Designing a minibinder for a Shewanella GCN5-related N-acetyltransferase

The target is a GCN5-related N-acetyltransferase from Shewanella.

Target sequence: MNDPIELCLASKPELTAIDALEQQCFAGHCYPDFFFRQALDCWANSFWIAKNSQGIVIGYLLASTSAQADTCWILSVAVADTARGQGIGGKLISQLISALPPEVNYIHLTVAPDNPAKALYSRHGFTEYGFESDYFGESEPRVVMRYVKSAPS

Starting binder sequence: SAERAAELRREFRELQAEILRLPGGSEPAIRVFEELAAVLKELLREVDDIREIQSLLLQFVPMQVRAFGHRDAAAAYPN

Predicted structure:
Amino acid sequence: MNDPIELCLASKPELTAIDALEQQCFAGHCYPDFFFRQALDCWANSFWIAKNSQGIVIGYLLASTSAQADTCWILSVAVADTARGQGIGGKLISQLISALPPEVNYIHLTVAPDNPAKALYSRHGFTEYGFESDYFGESEPRVVMRYVKSAPS
Amino acid sequence: SAERAAELRREFRELQAEILRLPGGSEPAIRVFEELAAVLKELLREVDDIREIQSLLLQFVPMQVRAFGHRDAAAAYPN
């Protein structure tokens, strides 16, 4: 029943497909293509994609390091509407977690308080860490969620 | 040039401040954000410090969210 899914790091050949997926998921509210191009320069090792068995990009997760070297931020996650119900978002989150460098101990993200994705992050070990009623300005509340990596030794 | 980059950094900051003064999701906020994106594109051509590039991208993310008023950084679908 489930189509095989390949998870790999994004590279220059996939940028056109990533931009197309962005337009499909966020129509009219997309990050511009130069943003993803520069993300490859800044965060190559935390920019994941999901491909179906035909090699089509059906999801991405972009994360960045913070000014603190031990913390990573999930900046954006997108999954194609034709690939819903296959747990792609969860697979991408699990891949980021499994591939964390030794020096990275935390993953942070922001999410609107009423966003159902909070449940997805909670299932992957994220907890609510903070809240700001005006994170992006008046009447724009956000919850900050945090994943804490288990101490390796 | 250093003078061009300094001017673009100033414009980038001023446009961010303008977006924060406008109602999120409003047509004016979206228009200012489009100008911010154009300035960012030009600024990225003038700077070559990877730490500054990273900082500019991180400042840009919340302005996109503010201007359109409905996008989270997280996945839209839990399954």
């Amino acid at each position: 029943m489930n189509d095989p899914i390949e998870l790999c790091l994004a590279s220059k050949p996939e940028l056109t497909a990533i931009d197309a997926l962005e337009q499909q998921c966020f129509a009219g509210h997309c990050y511009p293509d130069f943003f993803f191009r520069q993300a490859l320069d800044c965060w190559a090792n935390s920019f994941w994609i999901a491909k179906n068995s035909q090699g089509i990009v059906i999801g991405y997760l972009l994360a960045s390091t913070s000014a603190q070297a031990d913390t990573c931020w999930i900046l954006s996650v997108a999954v194609a509407d034709t690939a819903r119900g296959q747990g792609i978002g969860g697979k991408l989150i699990s891949q980021l977690i499994s591939a964390l460098p030794p020096e990275v101990n935390y993953i942070h993200l922001t999410v609107a308080p009423d966003n159902p994705a909070k449940a997805l992050y909670s299932r992957h070990g994220f907890t609510e860490y903070g809240f700001e009623s005006d994170y992006f300005g008046e009447s724009e509340p956000r919850v900050v969620m945090r994943y804490v990596k288990s101490a390796p030794s | 040039s250093a003078e061009r980059a300094a001017e673009l950094r100033r414009e980038f900051r001023e446009l961010q401040a303008e977006i924060l003064r406008l109602p999120g999701g409003s047509e004016p906020a979206i228009r200012v954000f489009e100008e911010l994106a154009a300035v960012l594109k030009e600024l990225l051509r003038e700077v070559d410090d990877i730490r500054e590039i990273q900082s500019l991208l991180l400042q840009f993310v919340p302005m996109q969210v503010r201007a359109f008023g409905h996008r989270d950084a997280a996945a839209a679908y839990p399954n």

All structures and changes in binding described here are computed predictions, not measurements.

Trial 1 examines F to W at position 60, in the binder's third helix. Predicted binding is essentially unaffected. F60 rests against the target's P32 and F35, and the larger tryptophan also reaches Y31, while binder Q54 loses its contact with target W43. The site seems to accept a bigger ring without rewarding it. The parent sequence, meaning the best design so far, keeps F60.

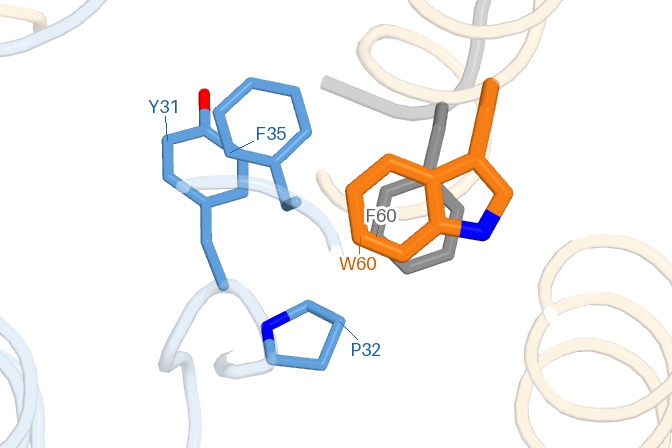
F to W at position 60 beside target Y31, P32 and F35, with the old side chain gray, the new one orange and target residues blue. Dashes in these pictures mark polar contacts in a single prediction; the text follows the consensus of the predictions, so the two can differ.

In trial 2, F to M at position 60 with H to Y at position 70 appears neutral in the predictions. Methionine covers target Y31, P32 and F35, suggesting that a nonpolar side chain can serve here without a ring. Position 70, in the loop after the third helix, only grazes the target as either residue. Neither mutation is kept.

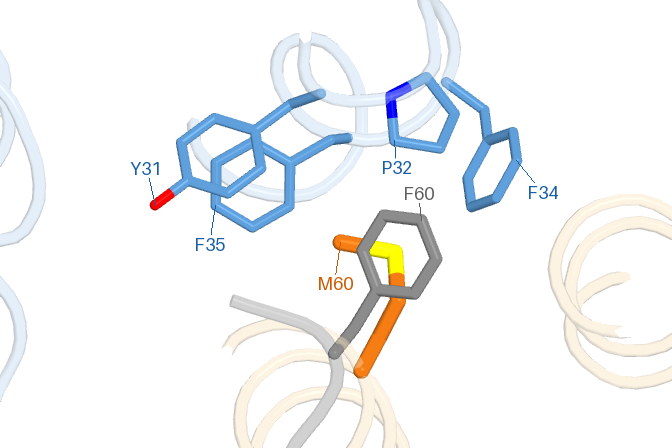
F to M at position 60, with target Y31, P32, F34 and F35.

My read on trial 3, L to R at position 58 with R to Y at position 66, is a probable loss in predicted affinity. In the parent sequence, these third-helix residues meet nonpolar surfaces: L58 lies against target W43 and L75, and R66 against F136. The variant cannot be placed reliably, so its contacts are unknown. A charge beside W43 is a plausible problem, but either mutation could be responsible, and both are dropped.

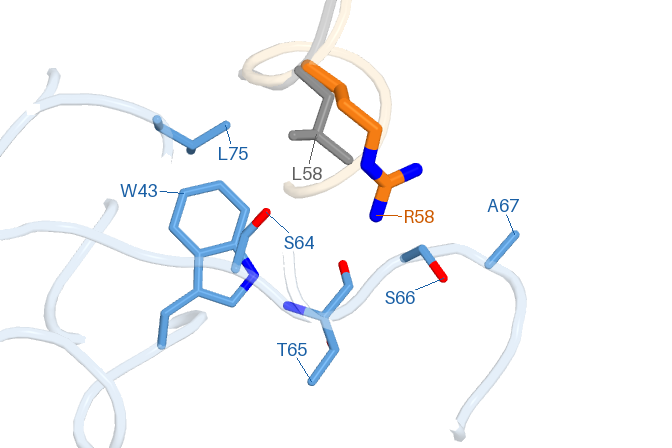
L to R at position 58, superimposed near target W43, S64 and L75.

Trial 4 puts H to R at position 70 on the binder, and predicted binding is up against the parent sequence. Histidine only brushes target H29, and arginine just skims H29, E140 and R142. A positive charge near the acidic E140 may help, but such faint contacts do not really explain the gain. R70 is carried forward.

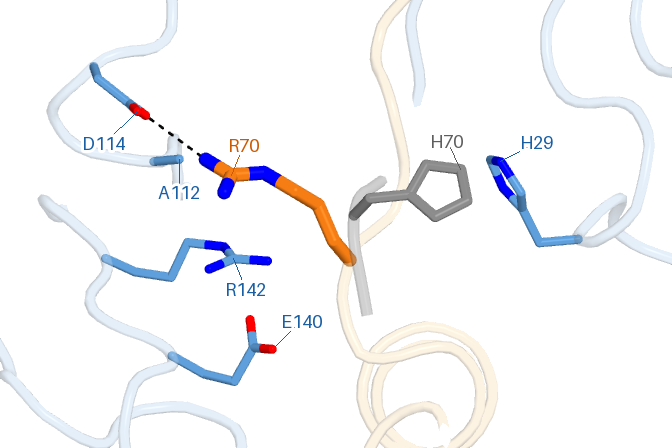
H to R at position 70, with target H29, D114, E140 and R142.

In trial 5, swapping V to A at position 65 and A to P at position 73 is predicted to make a stronger binder. The smaller A65, in the third helix, still touches target F136. In the loop, A73 hardly reached target F26, whereas P73 settles against F136. Proline restricts the backbone and may steady the loop, though the two effects cannot be separated. Both mutations join the parent sequence.

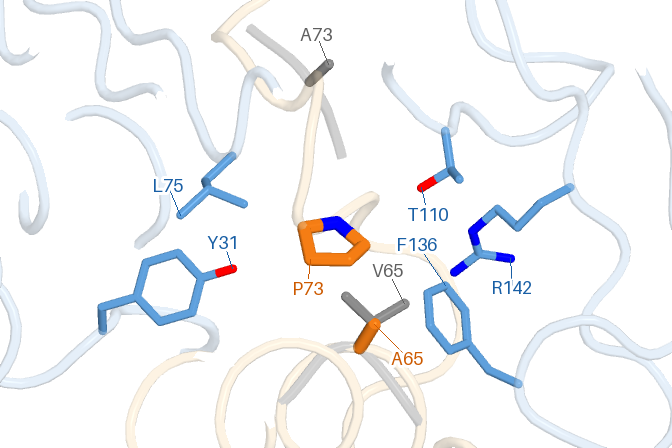
V to A at position 65 and A to P at position 73, superimposed near target Y31, L75, T110 and F136.

The short version for trial 6, F to E at position 60 with P to W at position 73, is much worse predicted binding. No dependable bound structure emerges. Glutamate would bring a charge to target P32 and F35, where nonpolar phenylalanine, tryptophan and methionine all serve, and tryptophan would add bulk where proline met F136. Either could be costly, and neither is kept.

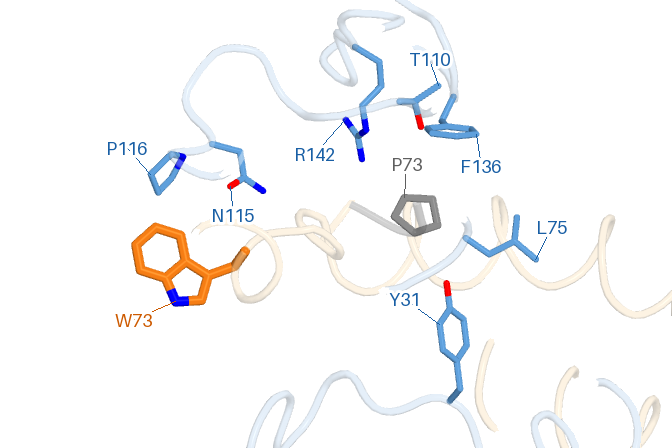
P to W at position 73, superimposed near target L75, T110, F136 and R142.

Trial 7 examines R to L at position 66. Predicted binding is diminished. R66 by now lies against target G137. Leucine touches F136 instead, and binder Q54 loses its hydrogen bond to target W43. With the acidic E138 and E140 nearby, this target loop may prefer a partner with polar groups. The parent sequence is unchanged.

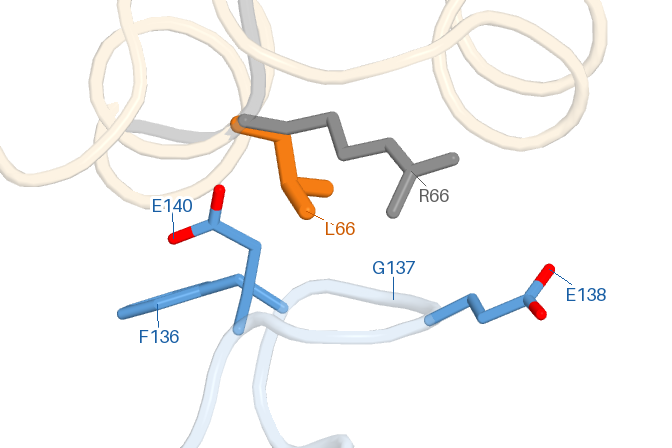
R to L at position 66, with target F136, G137, E138 and E140.

In trial 8, D to T at position 72 with A to S at position 74 appears to leave computed binding about the same. D72 had a salt bridge to target R142 and hydrogen bonds to A112 and N115, while A74 paired with the backbone of target L75. T72 merely brushes target F26, and S74 finds no steady partner. The contacts do not explain why this costs so little, though exposed polar bonds often gain little over bonds to water. Neither mutation is adopted.

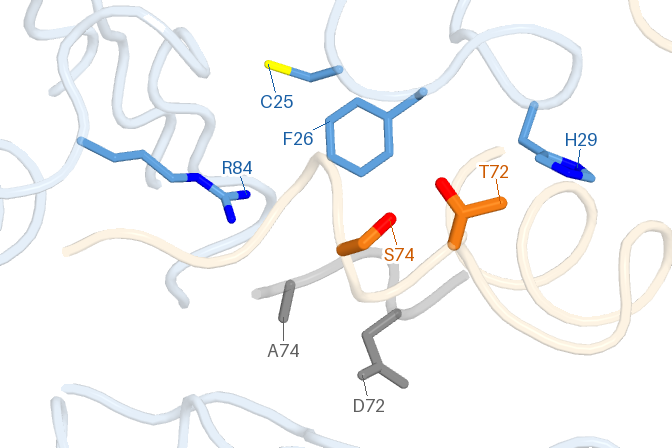
D to T at position 72 and A to S at position 74, superimposed near target C25, F26, H29 and R84.

I read trial 9, Q to M at position 64 with R to H at position 66, as a probable gain in predicted affinity. In the third helix, M64 gives up glutamine's hydrogen bond to the target's H29 backbone and lays a nonpolar chain against C30 and Y31. Where arginine touched target G137, H66 sits against F136 and E140, hydrogen bonding to the backbone of the first and to the second. Its compact polar ring seems well suited to this mixed surface, but this trial alone cannot divide the credit. Both mutations are kept.

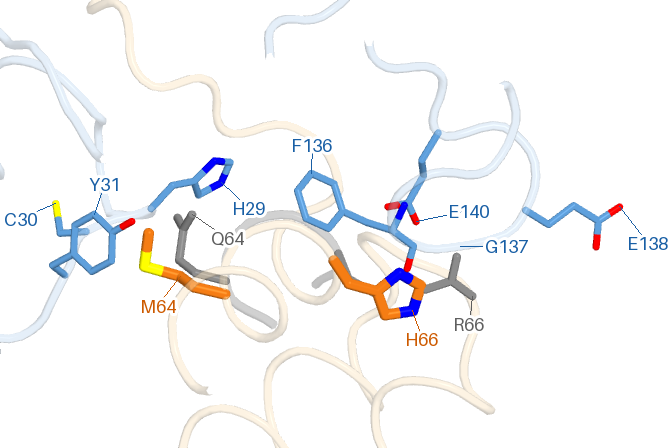
Q to M at position 64 and R to H at position 66, with target C30, Y31, F136 and E140.

Trial 10 puts Q to N at position 54 and L to D at position 58 on the third helix, and predicted binding is far down. N54 preserves the hydrogen bond to target W43 but no longer nestles against it. D58 scarcely reaches W43 and loses leucine's contact with L75, while binder H66 lets go of target E140. A short, charged side chain on a hydrophobic patch is the likelier culprit, although it is not tested alone. Both are discarded.

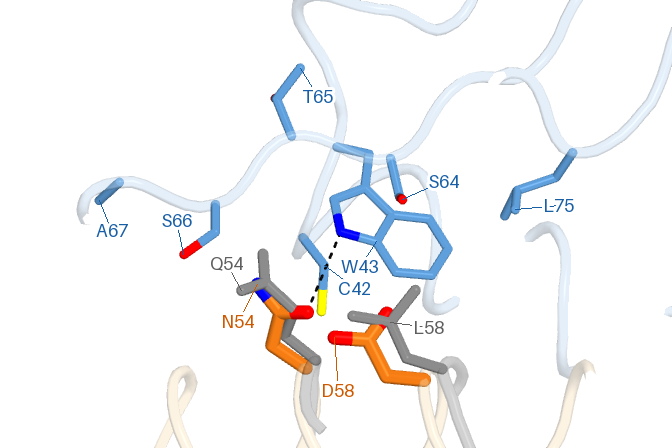
Q to N at position 54 and L to D at position 58, with target C42, W43, S64 and L75.

In trial 11, swapping P to Q at position 62 is expected to leave a weaker binder. Proline, within the third helix, presses its ring against target F136, which glutamine only grazes. Binder H66 also loses its hold on target E140. Proline is usually unwelcome in a helix, but here it may both cover F136 and help position the next turn. P62 stays.

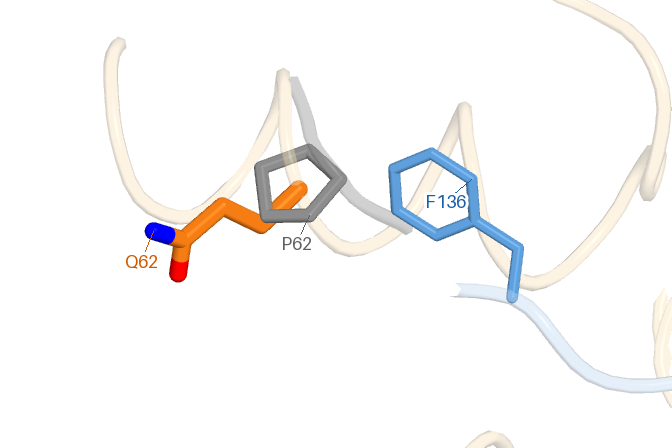
P to Q at position 62, with target F136.

In short, trial 12, H to R at position 66, likely gives worse binding by the prediction. The restored arginine hovers near target F136, G137 and E138 without histidine's hydrogen bonds. Because M64 remains, this reversal isolates position 66 and shows that histidine is favored in its own right in this background. H66 stays.

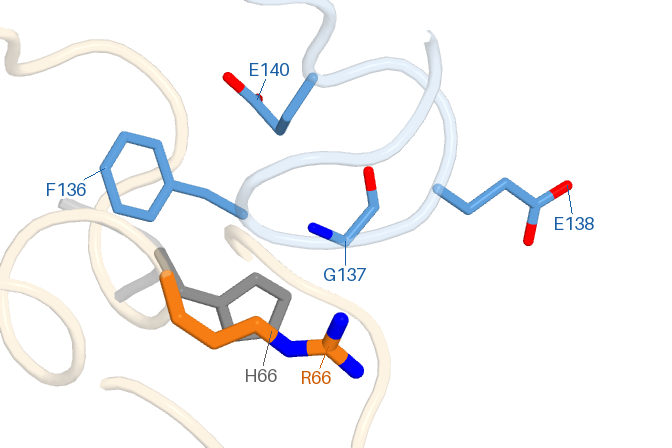
H to R at position 66, with target F136, G137, E138 and E140.

Trial 13 examines R to M at position 70 with R to E at position 71. Predicted binding is greatly diminished. In the parent sequence, R70 forms a salt bridge with target D114. R71 forms another with target E22, lies against F26 and Y31, and hydrogen bonds to S76 and the H29 backbone. M70 reaches target F26 and E71 bonds to target N115, but neither salt bridge survives. Removing positive charge and adding negative charge probably suits this acidic neighborhood poorly. Both are dropped.

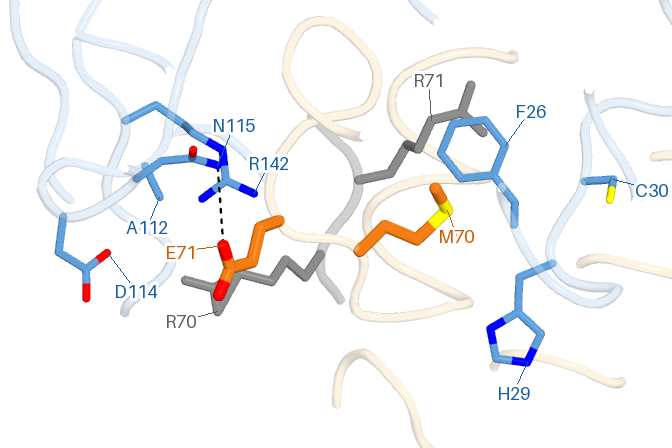
R to M at position 70 and R to E at position 71, with target F26, H29, D114, N115 and R142.

In trial 14, L to Y at position 57 with F to L at position 68 appears to compromise modelled binding severely. Both third-helix positions keep their target neighbors: F35, Q38 and W43 for 57, and H29 for 68. However, the binder shifts, pulling its second-helix L40 and L44 off target F34 and its I50 off target D41. The larger tyrosine may act as a wedge, though L68 could contribute. Neither is kept.

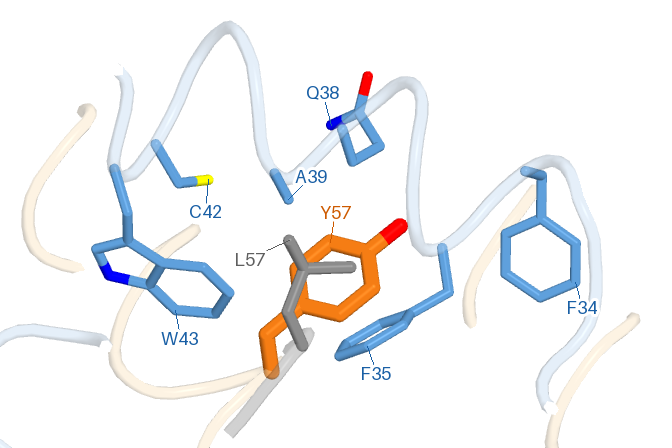
L to Y at position 57, with target F34, F35, Q38 and W43.

My read on trial 15, A to K at position 75, is that predicted affinity probably falls. In the binder's loop, A75 fits against target F26 and A78 and pairs backbone to backbone with V77. Lysine retains only the F26 contact, perhaps because its long, charged chain prevents so close an approach. A75 stays.

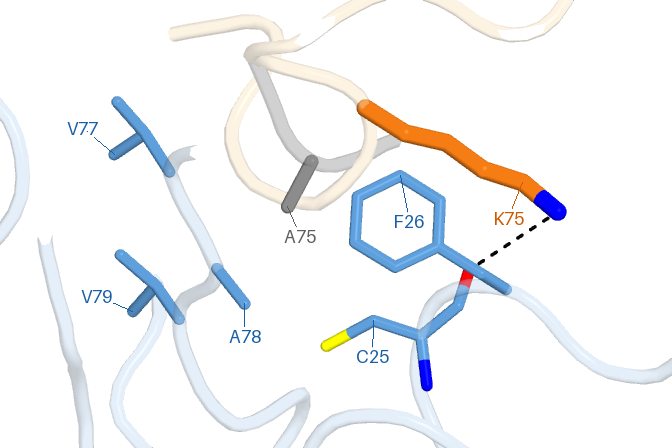
A to K at position 75, with target F26, V77 and A78.

Trial 16 puts L to V at position 44 and R to K at position 71 on the binder, and computed binding is sharply down. The shorter V44 keeps target Q38 but no longer reaches F34. K71 turns to a salt bridge with target E140, while binder R70 takes over the vacated site at E22, F26 and H29. Binder D72 also loses target A112. The cost could lie in the helix, the loop or both, and the parent sequence stands.

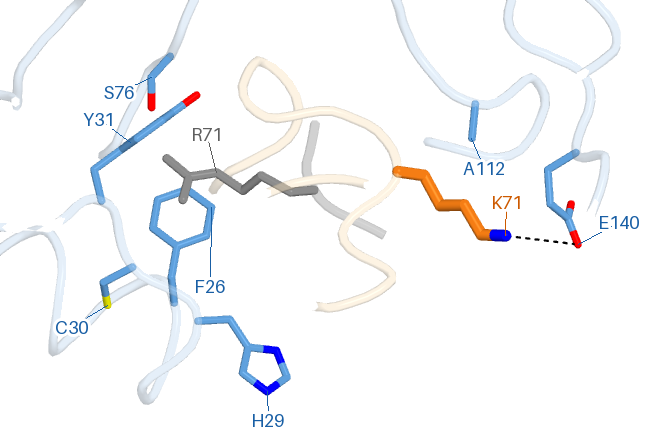
R to K at position 71, with target F26, H29, Y31, S76 and E140.

In trial 17, swapping R to K at position 71 and D to G at position 72 is predicted to give a stronger binder. The binder shifts, and R70 again replaces R71 at target E22, F26 and H29. The side-chain bonds of D72 vanish, but the K71 backbone now bonds to target A112 and N115, and the G72 backbone to R142. Glycine's flexibility may let the loop settle into this arrangement. Since K71 also appears in trial 16, its value cannot be judged apart from the accompanying mutation. Both are kept.

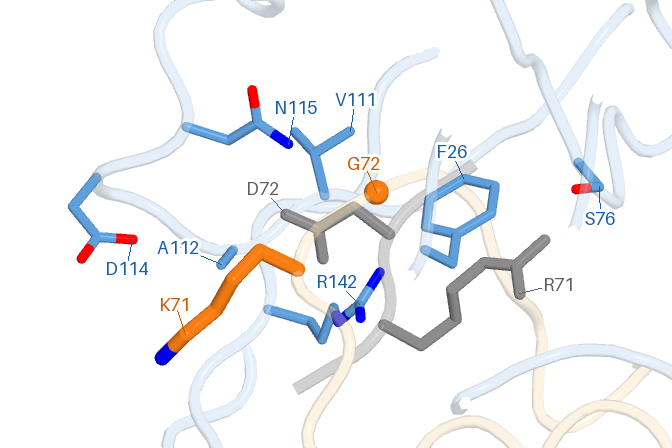
R to K at position 71 and D to G at position 72, with target F26, A112, N115 and R142.

The best design comes from trial 17 and differs from the start by carrying M64, A65, H66, R70, K71, G72 and P73. It is predicted to bind far better than the starting binder, with a confidently modelled interface.

Final binder sequence: SAERAAELRREFRELQAEILRLPGGSEPAIRVFEELAAVLKELLREVDDIREIQSLLLQFVPMMAHAFGRKGPAAAYPN

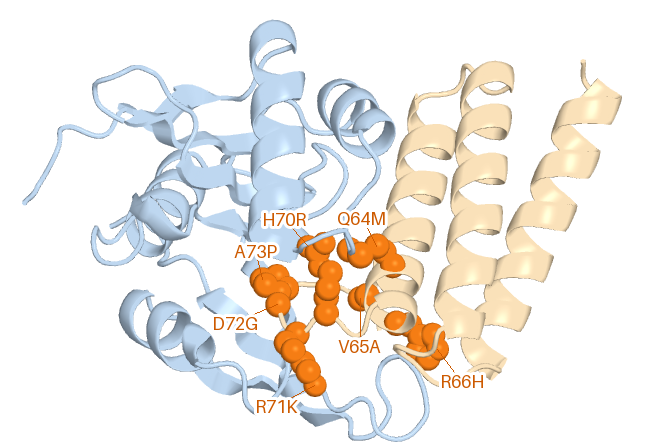
The final complex, with the target pale blue, the binder pale orange and side chains that differ from the start as orange spheres.

The predictions favor a largely nonpolar helical face against this target. Binder L40 and L44 cover target F34, I50 and I53 meet C42, L57 and L58 meet W43, and F60 and V61 cover Y31 and F35. Position 60 accepts other large nonpolar residues. Charges at 58 or 60, extra bulk at 57 and a shorter residue at 44 look best avoided, although each is tried only alongside another mutation. Around target F136 and E140, the predictions prefer proline to glutamine at 62 and histidine to arginine at 66, where leucine also fares poorly. M64, A65 and P73 add nonpolar contact, with their individual contributions unresolved.

In the binder's loop, the favored designs present an arginine to target E22 and F26, from position 71 or 70, though that alone is not sufficient. They also keep a small residue at 75 and, with K71 and a flexible G72, bring the backbone close enough to hydrogen bond to the target. Replacing both loop arginines with neutral and acidic residues, or placing lysine at 75, is predicted to weaken binding.